# Design review of a nanobody against a cyclophilin TM1367-like protein

The target was a cyclophilin TM1367-like domain-containing protein from Chloroflexota, possibly represented by just one of its domains.

Target sequence: MTTIRIQIDEIEIYGTLDDSDTANAVVSVFPFSSSFNTWGDEIYFPIPIELDITNGQEVVLEGDIAYWPPGNALCIFYGQTPASRDGEIRAASEVSVIGSIQGDIQVLKSVNKRATINIELS

Starting nanobody (VHH), numbered sequentially along the chain: QVQLQESGGGLVQPGGSLRLSCAASGRTDGALSMSWFRQAPGKEREFVATAFWDSSDKFYADSVQGRFTVSRDNAKNTVYLQMNSLKPEDTAVYYCAIEDEDSSGGDFDYWGQGTQVTVSS

The two are predicted to dock like this:
Amino acid sequence: MTTIRIQIDEIEIYGTLDDSDTANAVVSVFPFSSSFNTWGDEIYFPIPIELDITNGQEVVLEGDIAYWPPGNALCIFYGQTPASRDGEIRAASEVSVIGSIQGDIQVLKSVNKRATINIELS
Amino acid sequence: QVQLQESGGGLVQPGGSLRLSCAASGRTDGALSMSWFRQAPGKEREFVATAFWDSSDKFYADSVQGRFTVSRDNAKNTVYLQMNSLKPEDTAVYYCAIEDEDSSGGDFDYWGQGTQVTVSS
């Protein structure tokens, strides 16, 4: 299990990644900085790895950190997306959930959407 | 503010095709993405597809994956929804909506008036 530090402007939050092969591959790109996109209450951005889907799921939990193969992207879910139904949080297509945010996820709802996301091992 | 106008709806037979347009006017410099939604009578509005302004990313609902394609023409501030292999369950009013920089996570600030698509033999 790996702890990561995530910073967007003055917002600083932490997450934990599991020991899956997908999570370990994602960790290998850190420290990482990127612009990011939002899609409802989801932050996502491409990362420089290409992996197949593992243990795919579309419905996720608030705070989930996931890998999305179609975009080679790391995703952070902090609420409903345009695809969500019946109060669920739903990705556009299957993702590999590899971890979760620790602490107050609500801070992500106020991020500057033109900022840079910075991620490093903690 | 942004104004959205959908067009291109109509009556089509099963297996047919239609191309919807969503033209944006007004202040669009803060727009991040445009999404298509649809609403059939007596049902909740449901997600169909998303196109992004500054990315080639495209998202689709499972029910339309492989049949519908979004595209954009940034010069015209227009997003298109190409609908192929249409089925009776695609019958709905189709709306476009914009998520911009000021959106409160998951909420869409600007919606079009909608265009009717009817798939019937």

All structures here were computer models, and the effects on binding were predicted from those models rather than measured.

Step 1. The CDR1 substitutions G30N and S33Y were together predicted to improve binding. The binder's S33 had made no steady contact, whereas Y33 lay against target W39 and P82 and hydrogen-bonded to the backbone of target G40. Meanwhile, binder E99 lost its own bond to that backbone. N30, like the glycine before it, only grazed target R114. The tyrosine was therefore the likelier source of the gain, since it offers both a ring for nonpolar surfaces and a hydroxyl for a polar partner. Both substitutions were carried forward.

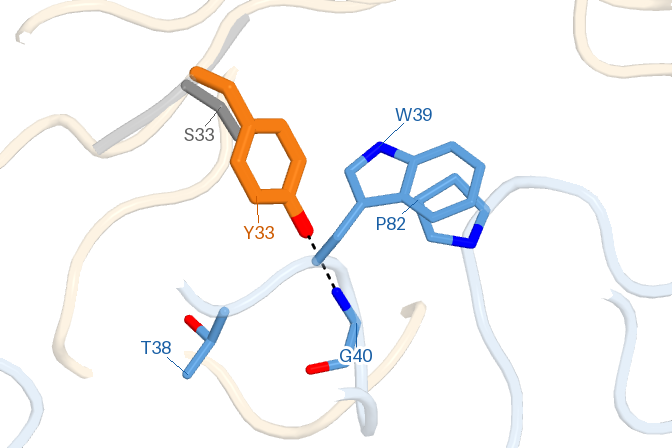
S33Y beside target T38, W39, G40 and P82, with the old side chain in gray, the new one in orange and target residues in blue. Each close-up shows one of several predicted models, with close polar atoms joined by dashes; the text counts only contacts that most of the models share.

Step 2. Four CDR2 substitutions, W53F, D54G, S55T and F59I, were predicted to be advantageous. Binder positions 53 and 54 had no steady contact before or after, and T55 only brushed target N37. The smaller I59 kept the phenylalanine's contacts with target W39, Y44 and W68 but no longer reached A92. Elsewhere in the binder, F37 met target P82 and D57 gained a hydrogen bond to target N37, while S103 lost a backbone bond to target K113. CDR2 may have settled more comfortably against the aromatic patch, though no single substitution could be credited. All four were kept.

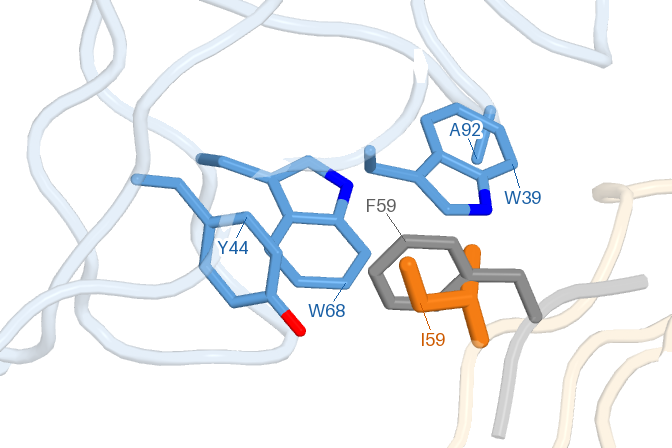
F59I with target W39, Y44, W68 and A92.

Step 3. Combining L32V, D57Y, I59F and S104T was predicted to impair binding severely. The nanobody adopted a different pose. Its D57 had hydrogen-bonded to target N37 and Y44, but Y57 lay against W68, P70, A92 and S93 and bonded to the A92 backbone. Binder residue 32 moved from target K113 to N37, residue 59 traded Y44 and W68 for A83 and A92 while keeping W39, and T104 reached S110 and V111. The new contacts apparently did not make up for the old arrangement, and the step 2 design was retained.

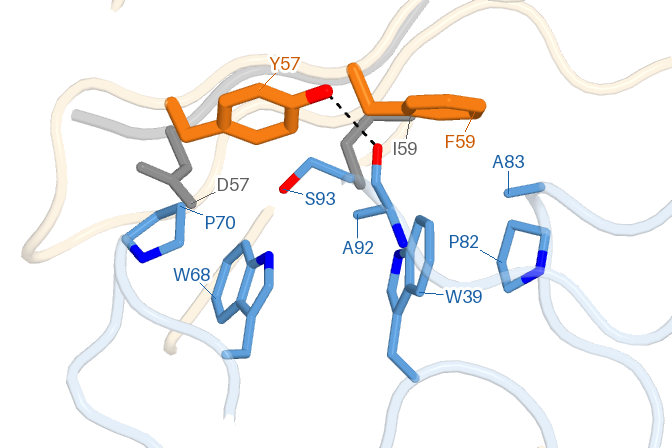
I59F and D57Y near target W39, W68, P70, P82, A83, A92 and S93, with the old binder laid onto the new pose.

Step 4. In CDR3, G106L with F108T was predicted to be tolerated, leaving binding about the same. The binder's F108 had rested on target P82, and T108 made no steady contact. However, L106 now leaned on that proline, which the glycine had only skimmed. One nonpolar contact may simply have replaced another. The pair was not adopted.

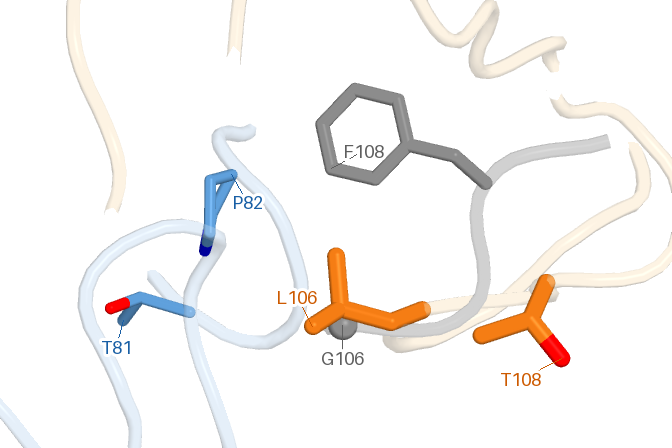
G106L and F108T next to target T81 and P82.

Step 5. F52P, I59V, S104A and G105A were predicted to be highly damaging. The variant could not be placed reliably on the target, so its contacts were unknown. In the best design so far, binder F52 had covered target N37, W39 and Y44, and I59 had met W39, Y44 and W68, while the two CDR3 residues were peripheral. Shrinking both CDR2 side chains plausibly left the aromatic patch poorly covered, and proline may also have strained the loop. The set was discarded.

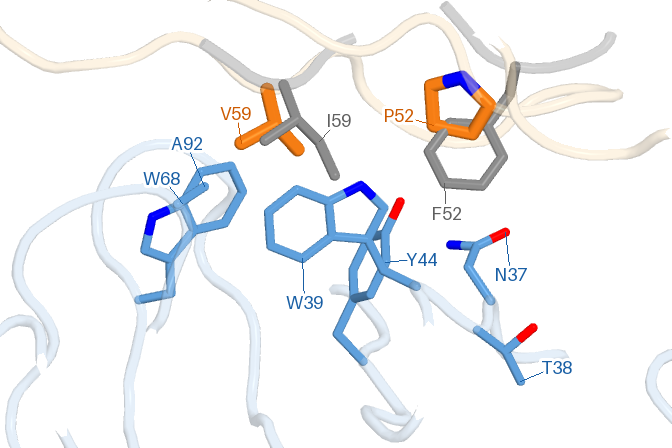
I59V and F52P with target N37, T38, W39, Y44, W68 and A92.

Step 6. The pair T50M and G106Y was predicted to impair binding greatly. No dependable pose emerged. The binder's T50 had both touched and hydrogen-bonded to target W39, a role that the longer methionine, with no hydroxyl, would struggle to fill. Tyrosine also added bulk where binder G106 had skirted target Q80, T81 and P82. Either could have been responsible, and neither was kept.

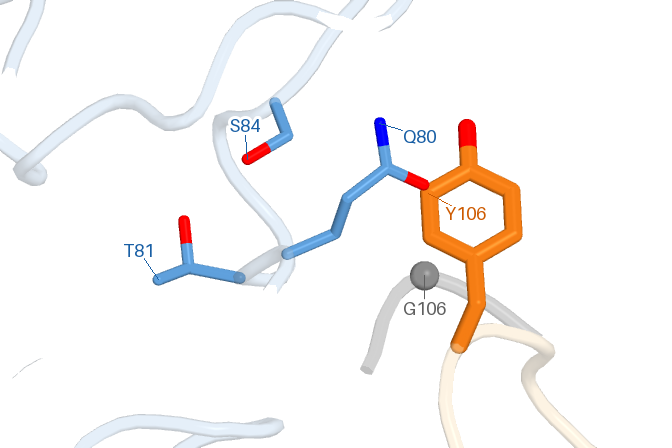
G106Y near target Q80, T81 and S84, with the variant laid onto the earlier design's pose.

Step 7. T50D and G106Q were predicted to be very damaging. Yet binder D50 preserved both the hydrogen bond and the close contact with target W39, and Q106 reached target S84, so the contacts did not explain the loss. One possibility was the cost of partly burying a charged carboxylate where a neutral threonine had been. The best design so far was unchanged.

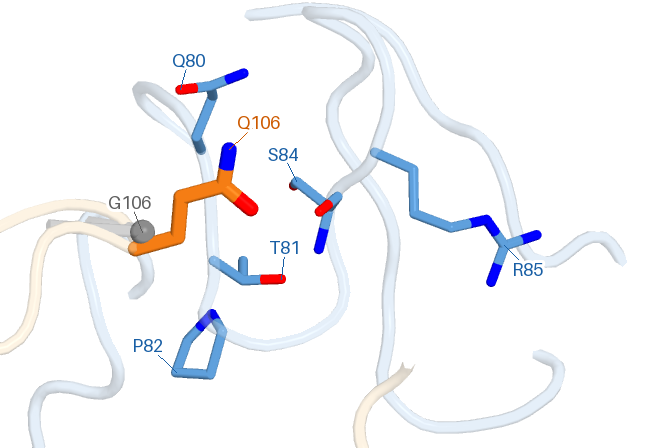
G106Q among target Q80, T81, P82, S84 and R85.

Step 8. Together, T55N, D57V, K58N and S103N were predicted to impair binding sharply. Valine could not make binder D57's hydrogen bonds to target N37 and Y44, and it only grazed Y44. Binder N55 and N58 had no steady contacts, and Y33 lost touch with target P82. New hydrogen bonds formed from binder S56 to target N37 and from the backbone of binder N103 to target K113, but these seemed a poor exchange. The variant was dropped.

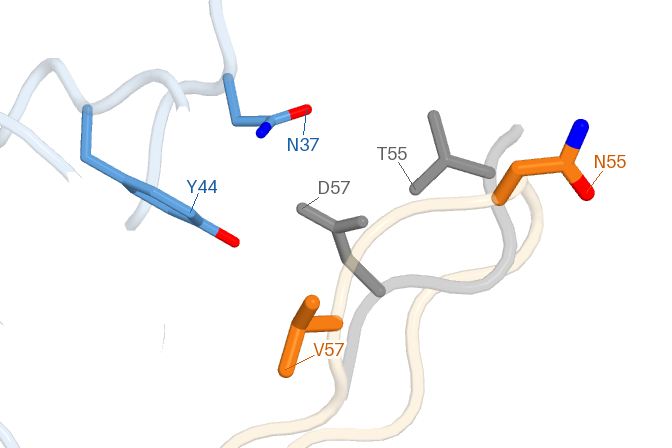
D57V and T55N beside target N37 and Y44.

Step 9. Y33D, D57S, G105T and G106P were predicted to do major damage to binding. The model gave no trustworthy placement. Aspartate removed the binder ring that had spanned target W39 and P82, putting a charge by those nonpolar surfaces, and serine shortened the side chain that had bridged target N37 and Y44. Replacing two glycines probably stiffened CDR3 as well. The causes could not be separated, and none of the four was kept.

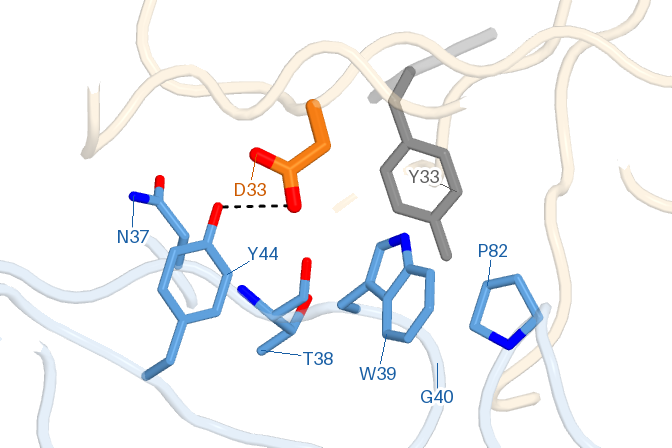
Y33D with target N37, T38, W39, G40, Y44 and P82.

Step 10. With L32Q and D57M, binding was predicted to be strongly impaired. Binder Q32 stayed against target K113 and added a hydrogen bond to target T38. M57 lay against target Y44 but gave up the aspartate's bonds to N37 and Y44, and binder Y33 again lost target P82. As in step 8, this suggested that a nonpolar side chain at 57 was no substitute for the polar bridge. Both were rejected.

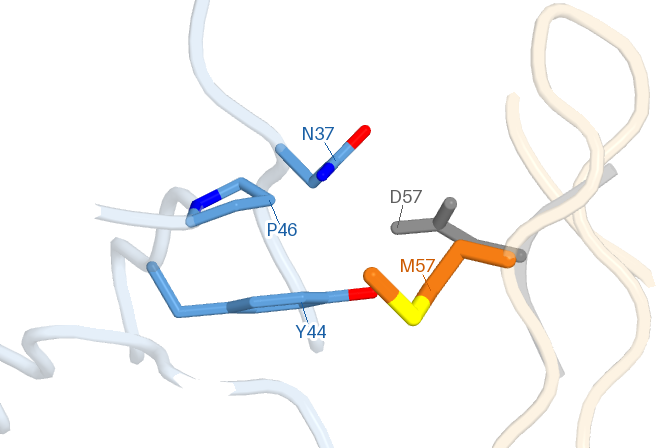
D57M near target N37, Y44 and P46.

Step 11. L32D in CDR1 and E99G in CDR3 were predicted to improve binding. The binder's leucine had merely rested against target K113, whereas D32 formed a salt bridge with it. Binder E99 had paired with that lysine in the starting design but by now only brushed target G40, so glycine sacrificed little. Binder D62 also gained a hydrogen bond to the backbone of target E94. The pair probably worked by supplying a well-placed negative charge and removing an idle one. This became the best design so far.

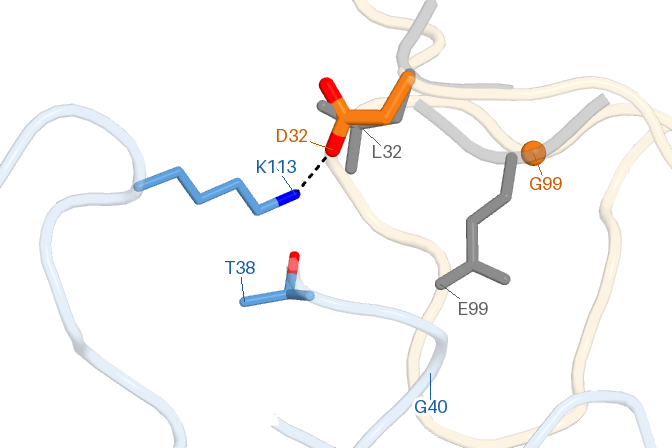
L32D and E99G with target T38, G40 and K113.

Step 12. The CDR2 pair F52R and I59V was predicted to be severely damaging. No reliable pose was found. Arginine put a flexible, charged side chain where the binder's ring had covered target N37, W39 and Y44, and valine trimmed the neighbouring nonpolar contact. Because I59V also accompanied the loss of F52 in step 5, the two effects could not be told apart. The step 11 design stood.

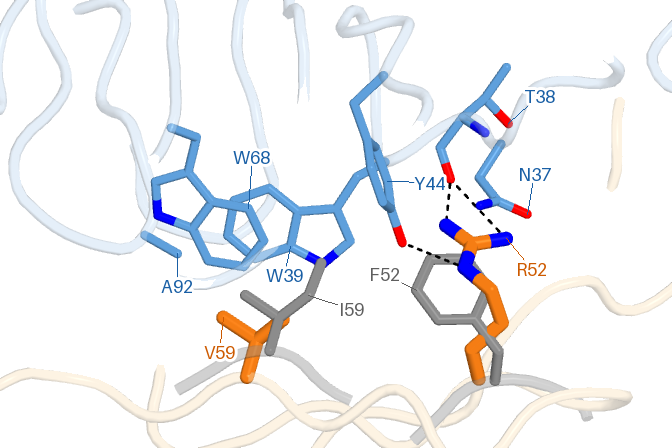
F52R and I59V facing target N37, T38, W39, Y44, W68 and A92.

Step 13. Y33L, T50G, G106E and F108Y were predicted to impair binding heavily. The binding mode was left uncertain. Leucine could not reproduce binder Y33's hydrogen bond to target G40, and glycine removed T50's side chain from target W39, so two supports around that tryptophan were probably weakened at once. The CDR3 substitutions also added polarity near target P82. None was carried forward.

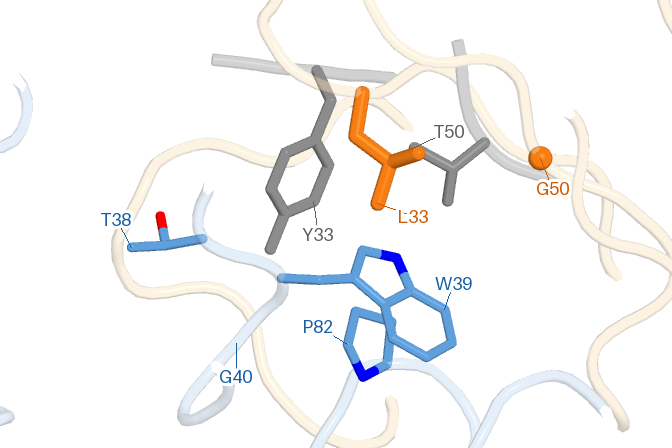
Y33L and T50G around target T38, W39, G40 and P82.

Step 14. The set T50Y, D57T, K58W and G106Y was predicted to be highly damaging. It too lacked a credible pose. Three large rings replaced binder residues that had been small or peripheral: T50 against target W39, K58 at the edge of W68, and G106 near Q80, T81 and P82. Crowding was a plausible cause, as was losing the carboxylate at binder position 57. The set was discarded.

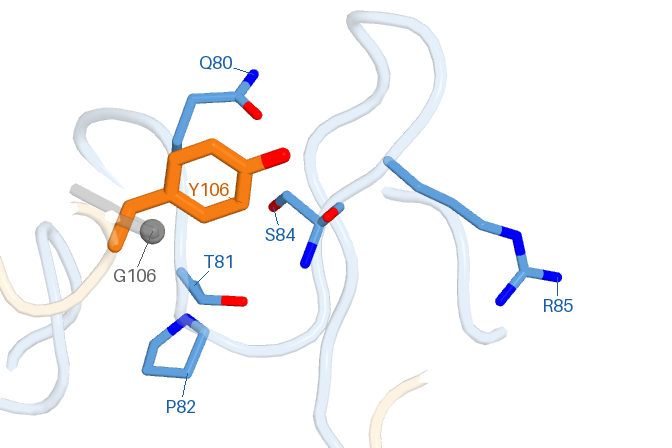
G106Y near target Q80, T81, P82, S84 and R85, with the variant laid onto the earlier design's pose.

Step 15. D32E and Y33S were predicted to impair binding substantially. Binder E32 kept the salt bridge to target K113 and also lay against it. S33, however, lost all the tyrosine's contacts with target W39, G40 and P82, and binder F52 slipped off target N37. With the charge pair intact, the missing tyrosine was the likelier cause, in agreement with step 1. Neither substitution was retained.

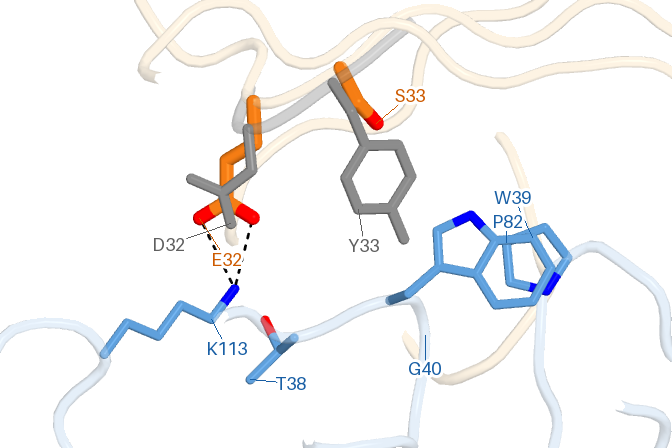
Y33S and D32E with target T38, W39, G40, P82 and K113.

Step 16. D57S with I59Y was predicted to be very damaging. Binder Y59 kept the contacts with target W39, Y44 and W68, added A92 and E42, and hydrogen-bonded to E42. S57 still bonded to target Y44 but no longer to N37. In addition, binder F47 lost target P82 and F52 lost N37. The larger ring or the shorter polar side chain may have shifted the fit at its neighbours' expense. The pair was rejected.

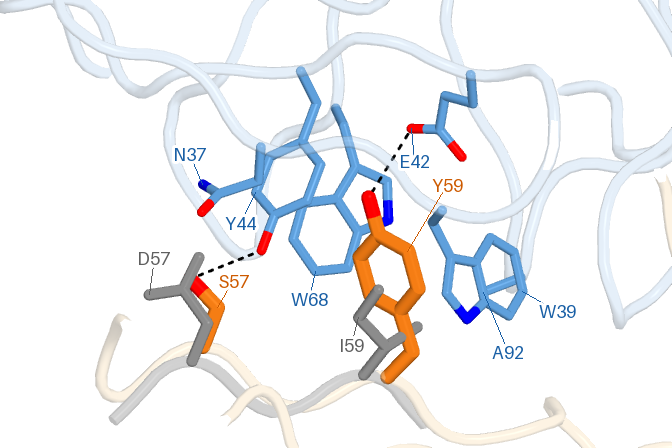
I59Y and D57S among target N37, W39, E42, Y44, W68 and A92.

The best design overall came from step 11 and carried G30N, L32D, S33Y, W53F, D54G, S55T, F59I and E99G. Its interface was modelled with confidence, and it was predicted to bind far better than the starting nanobody.

Final sequence: QVQLQESGGGLVQPGGSLRLSCAASGRTDNADYMSWFRQAPGKEREFVATAFFGTSDKIYADSVQGRFTVSRDNAKNTVYLQMNSLKPEDTAVYYCAIGDEDSSGGDFDYWGQGTQVTVSS

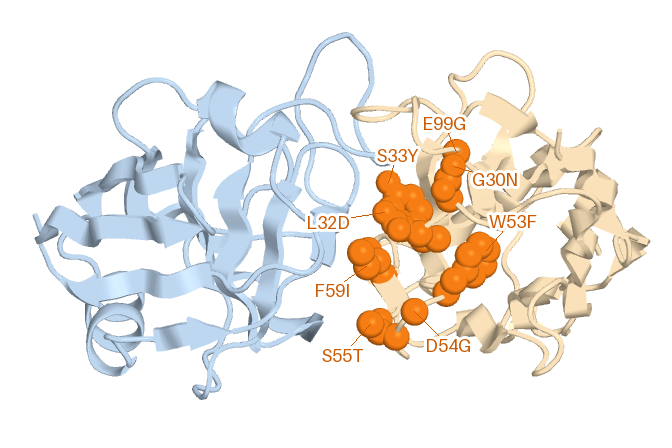
The whole final complex, with the target in pale blue, the binder in pale orange and side chains that differ from the start as orange spheres.

The predictions favored a binder that surrounded target W39 and covered nearby Y44, W68 and P82. That meant a tyrosine at binder position 33, which also bonded to the target G40 backbone, a small neutral hydrogen-bonding threonine at 50, an aromatic ring at 52 and a medium-sized aliphatic residue at 59. Framework F47 lay against target W39 and joined binder F37 and F108 around P82, where leucine at 106 seemed able to stand in for F108. On the polar side, the models favored aspartate at binder 57 to bridge target N37 and Y44, and an acidic residue at binder 32 to pair with target K113.

The predictions argued against replacing Y33, T50, F52 or D57 in the binder, or resizing I59, even when doing so created new contacts. Every step changed several residues at once, so these preferences remained inferences. Like charges also persisted, with binder E44 near target D86 and binder D62 near target E58 and E94, and relieving them was never tested.